A binder to the N4 Gp49/Sf6 Gp66 family protein faces a site of mixed chemistry, assembled from helices, a strand and loops. Hydrophobic side chains there lie among acidic, basic and amide groups, so covering nonpolar surface risks burying polar groups without a partner. The binder is a nanobody, numbered sequentially along its chain, as is the target. All structures and binding effects described here are model predictions, not experimental measurements.

Target sequence: MKLPAEFKPNTEIQEMMEELGCTGKRVKPQDIVDRIEEIDFQTVTLAGNKFMYCGIKMKGGFVVVGKPATCIDPENWRDQIGRQVSFNNTFEEIYKLEAYRKMSA

Starting nanobody: QVQLQESGGGLVQPGGSLRLSCAASGSLSKFFEVGWYRQAPGKQRELVAAIVLRGRPDYADSVKGRFTISRDNAKNTVYLQMNSLKPEDTAVYYCTATRILSMDQYWGQGTQVTVSS

At the outset, the nanobody's CDR2 lies along the target's E37–F41 strand, while CDR1 and CDR3 meet the helix bearing Q80, R83, Q84 and F87. Each mutant is built from, and compared with, the best design so far, called the incumbent.

## Mutant 1

F32->H in CDR1 and L101->V in CDR3 give a large predicted loss. F32 had packed against target F41, R83, Q84 and F87, and L101 against F91. The mutant cannot be placed with confidence. A more polar ring and a shorter side chain could each weaken this packing.

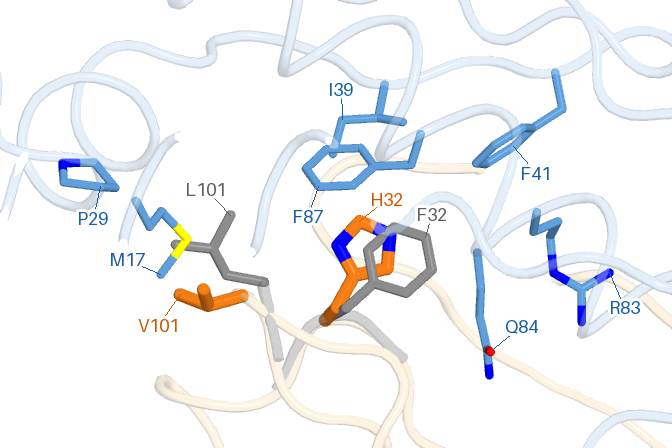
L101->V and F32->H overlaid on the earlier pose near target P29, F41 and F87, with old side chains gray, new ones orange and target residues blue. Only one of the repeated predictions is pictured each time, with dashes for its possible hydrogen bonds; the text counts only contacts that most of the models share.

## Mutant 2

With E33->S, R56->L and T98->Q, one in each CDR, the nanobody is much less likely to bind, by the model. Serine cannot reproduce E33's salt bridge to target R83, nor leucine those of R56 to E38 and D40. T98 had rested on target Q84. No reliable pose emerges to separate these effects.

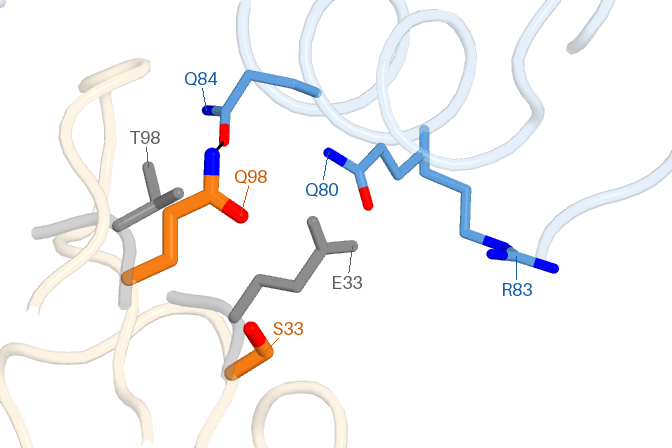
T98->Q and E33->S beside target Q80, R83 and Q84.

## Mutant 3

R54->V and R56->K in CDR2, together with L101->I, produce a predicted loss. V54 packs on target E38 and I39 but lacks the arginine's hydrogen bonds to the I36 and I39 backbone, and K56 keeps neither salt bridge. I101 retains target F91 and adds a backbone bond to N88, so the cost probably lies along the strand.

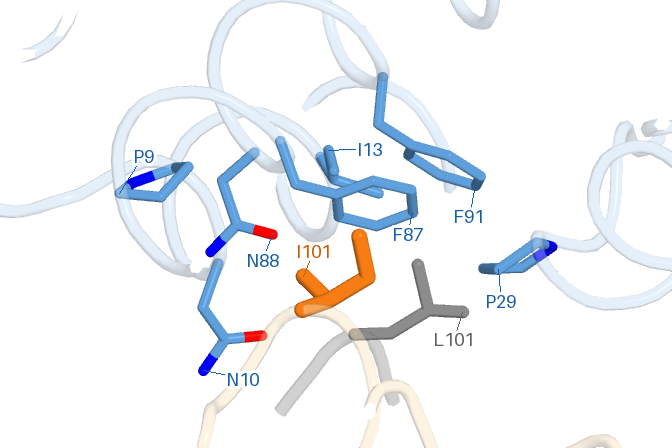
L101->I with target F87, N88 and F91.

## Mutant 4

The model finds F32->H with R56->N far less likely to bind, and offers no dependable pose. Asparagine removes the charge that paired with target E38 and D40. Histidine at 32, shared with mutant 1, may be too polar to sit against target F41 and F87, though it is never tested alone.

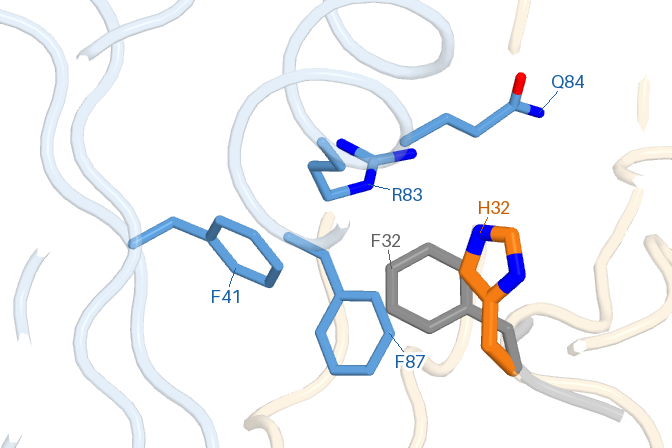
F32->H overlaid on the earlier pose beside target F41, R83, Q84 and F87.

## Mutant 5

G55->W and R56->T, neighbours in CDR2, bring a predicted gain and are carried forward. Where glycine only grazed target I39, tryptophan packs against F41 and R83, as suits a broad ring that can cover both aromatic and arginine surfaces. T56 makes no lasting contact, so the salt bridges to target E38 and D40 are dispensable here.

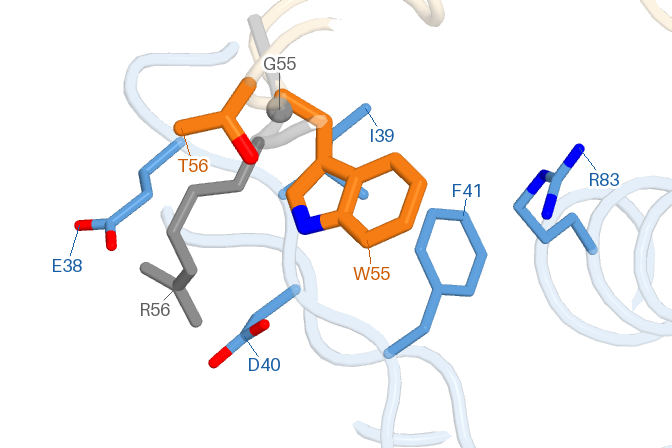
G55->W and R56->T beside target E38, D40, F41 and R83.

## Mutant 6

A predicted loss follows K30->T in CDR1 with R54->G and W55->G. The glycines give up the hydrogen bonds to the target's I36 and I39 backbone and the packing on F41 and R83. The pose shifts, and T30 settles on target K2, L3 and P4, apparently too little compensation for a stripped CDR2.

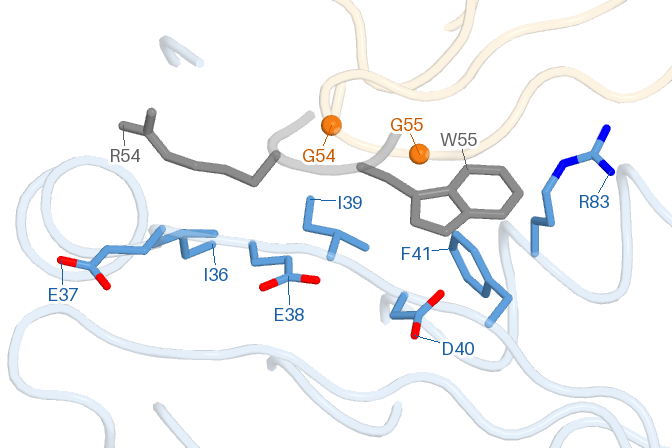
R54->G and W55->G along target I36–F41 and R83.

## Mutant 7

W55->V and D58->Y in CDR2, with M103->N in CDR3, make binding much less likely, by the model. Both W55's ring and D58's charge had engaged target R83, while M103 packed on Q84 and N88. Losing two partners of that arginine is a plausible cause, but the new arrangement is too uncertain to confirm it.

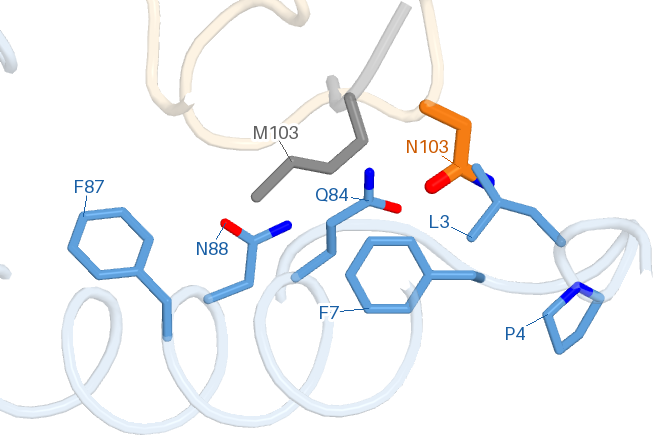
M103->N overlaid on the earlier pose near target Q84, F87 and N88.

## Mutant 8

F32->L, with L53->F and T56->R in CDR2, is more likely to bind, by the model, and becomes the incumbent. In a shifted pose, L32 keeps target Q84 and F87 but releases F41 and R83. F53 reaches target V33 and I36, where leucine had touched I39. The restored R56 finds no stable partner, which suggests that the benefit comes from redistributed hydrophobic packing.

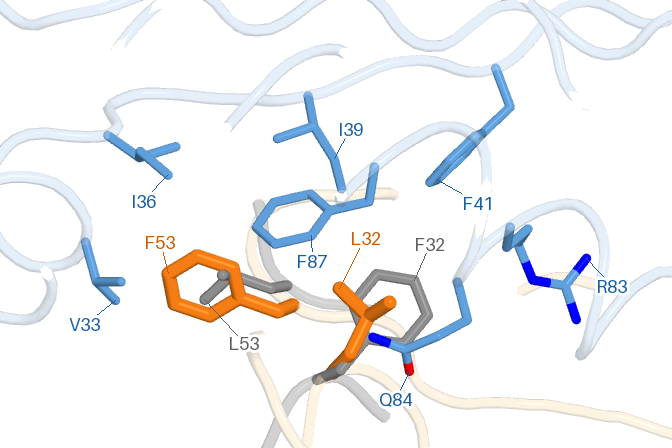
F32->L and L53->F among target V33, I36, I39 and F87.

## Mutant 9

L32->T, with A97->G and S102->G in CDR3, incurs a large predicted loss and leaves the pose unresolved. Threonine offers target Q84 and F87 less nonpolar surface than leucine. A97 scarcely met the target, and S102 bonded to target Q84 through its backbone, so the glycines may act by loosening the loop.

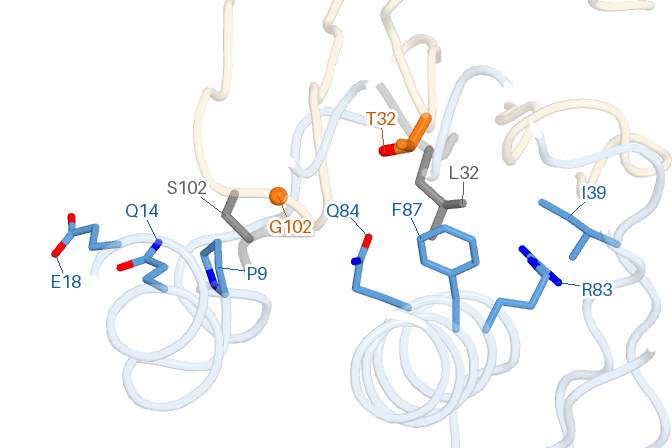
L32->T and S102->G with target R83, Q84 and F87.

## Mutant 10

For F53->Y, L101->K and S102->N, the predicted loss is large. The pose moves, yet Y53 still packs on target V33 and I36 and adds a bond to the V33 backbone. K101 abandons target F87 and F91, and N102 loses the backbone bond to Q84. A charge in place of leucine probably suits that aromatic patch poorly.

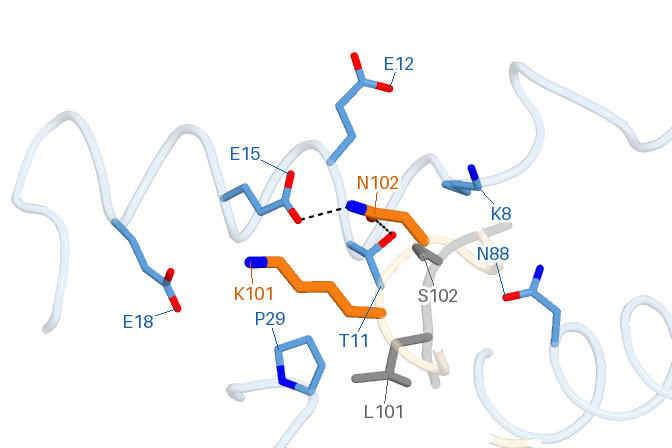
L101->K and S102->N with target K8, E12, P29 and N88.

## Mutant 11

K30->G, R54->K and, in CDR3, Q105->S yield a predicted gain, giving a new incumbent. Unlike the lysine it replaces, G30 pairs backbone to backbone with target K2, and binder S29 and F53 also engage the target's N-terminus. K54 loses the bond to target I36 but keeps packing on the strand and the backbone pairing with I39. S105 relinquishes target Q80. The new N-terminal contacts may outweigh these sacrifices.

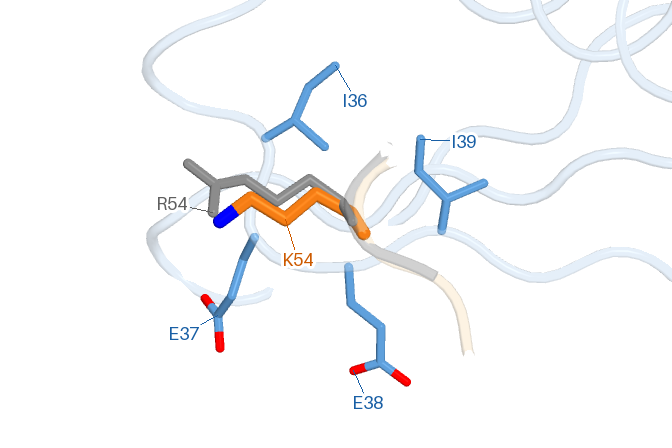
R54->K beside target I36, E37, E38 and I39.

## Mutant 12

By the model, L32->V, F53->W and S102->A leave the nanobody far less likely to bind, with no trustworthy pose. Valine may fall short of target R83, Q84 and F87, while tryptophan may crowd the space F53 fills among M1, V33, I36 and I39. S102 had bonded to target Q84 and N88 through its backbone, which alanine could in principle also do.

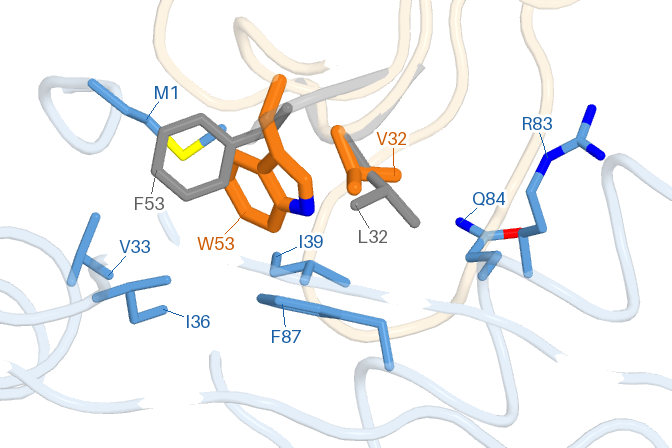
F53->W and L32->V overlaid on the earlier pose among target M1, V33, I36 and F87.

## Mutant 13

F53->I and the CDR3 substitution I100->T result in a predicted loss. I53 holds target M1 and I39 but no longer reaches V33 or I36, and T100 keeps M1 and F87 but loses L3. Both side chains are smaller, so thinner hydrophobic coverage is the likely explanation.

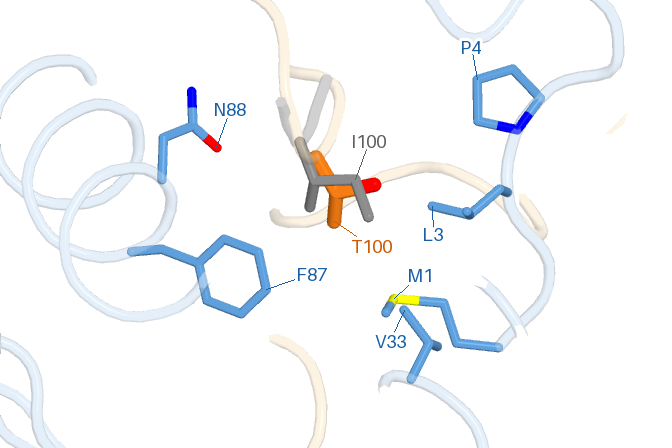
I100->T near target M1, L3 and F87.

## Mutant 14

The combination of G30->D, L32->D and F53->Y is less likely to bind, by the model. D30 loses the backbone pairing with target K2, and D32 leaves R83, Q84 and F87 for M1, as might be expected of a charge displaced from a nonpolar seat. Y53 bonds to the target's M1 backbone but gives up V33 and I36.

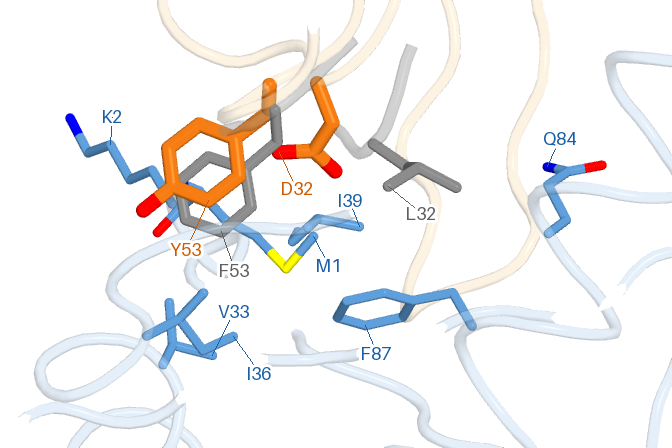
F53->Y and L32->D with target M1, V33, I36 and F87.

## Mutant 15

L32->F, with T98->Y and S102->R in CDR3, causes a large predicted loss. Y98 keeps target Q80 and Q84, but R102 forfeits the backbone bonds to Q84 and N88. F32 trades target R83 and Q84 for I39 and F41, and the shifted nanobody loses its bonds to K2. Since earlier incumbents carried F32, the ring itself is not generally excluded.

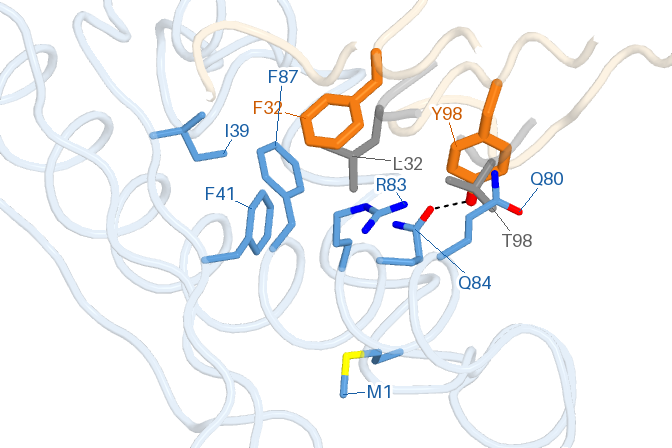
L32->F and T98->Y among target F41, Q80, Q84 and F87.

## Mutant 16

Three CDR1 substitutions, S29->E, L32->Q and E33->L, make binding far less likely, by the model, and no convincing pose is found. They replace the serine bonded to the target's K2 backbone, put an amide in place of the leucine on F87, and remove a salt bridge to R83. Any of these could contribute.

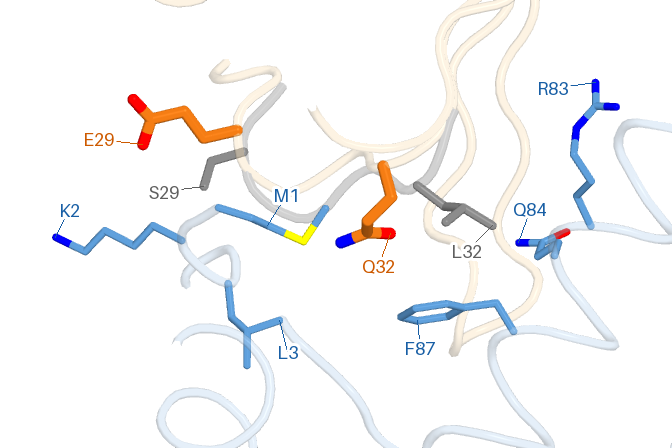
L32->Q and S29->E overlaid on the earlier pose near target K2, R83 and F87.

## Mutant 17

G30->H and F31->I in CDR1, with R99->I in CDR3, lead to a large predicted loss. As the pose shifts, H30 exchanges target K2 for Q30 and V33. F31 had only brushed target M1, and I31 makes no persistent contact. I99 loses arginine's packing on target P4, salt bridge to E6 and backbone bond to Q84. Release of the N-terminal segment probably matters most.

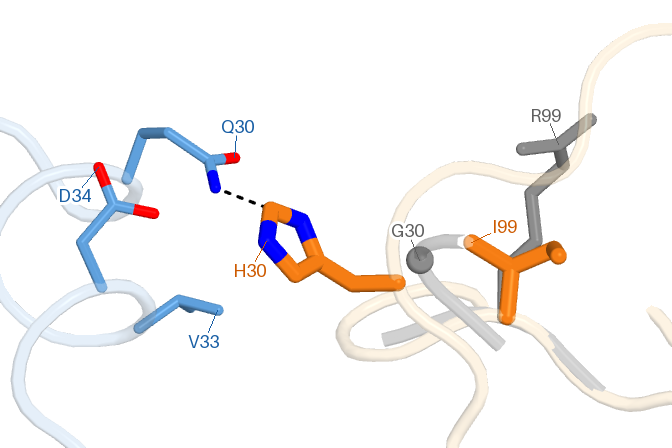
G30->H and R99->I, with the old binder overlaid on the new pose, near target Q30, V33 and D34.

## What the target asks of a binder

The best design is mutant 11, a large predicted gain over the start, with a confidently modelled interface. It carries K30->G, F32->L, L53->F, R54->K, G55->W and Q105->S.

Final nanobody: QVQLQESGGGLVQPGGSLRLSCAASGSLSGFLEVGWYRQAPGKQRELVAAIVFKWRPDYADSVKGRFTISRDNAKNTVYLQMNSLKPEDTAVYYCTATRILSMDSYWGQGTQVTVSS

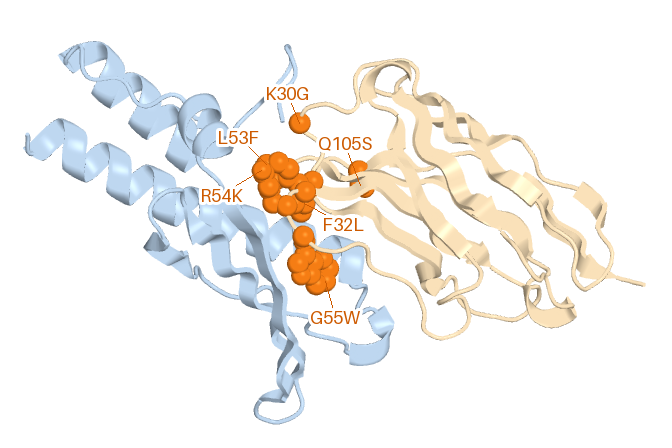
The final complex, with the target pale blue, the binder pale orange and side chains that differ from the start as orange spheres.

Because substitutions always came in groups, the preferences at single positions remain inferences. The predictions favor a hydrophobic centre: leucine at binder position 32 against target F87, phenylalanine at 53 across M1, V33, I36 and I39, and tryptophan at 55 over F41 and R83. Binder I100 and L101 extend this packing to target L3, F7 and F91.

Around that centre, the predictions favor acidic side chains at binder 33 and 58 for target R83, and arginine at 99 for E6. Backbone bonds complete the interface, from binder G30 to target K2, from a long basic residue at 54 to I39, and from S102 to Q84 and N88. Position 56 needs no salt bridge in the improved designs.

The changes to avoid are those that accompany predicted losses: polar or short side chains at 32, shrinking 54, 55 or 100, a charge at 101, and replacing F53 or S102.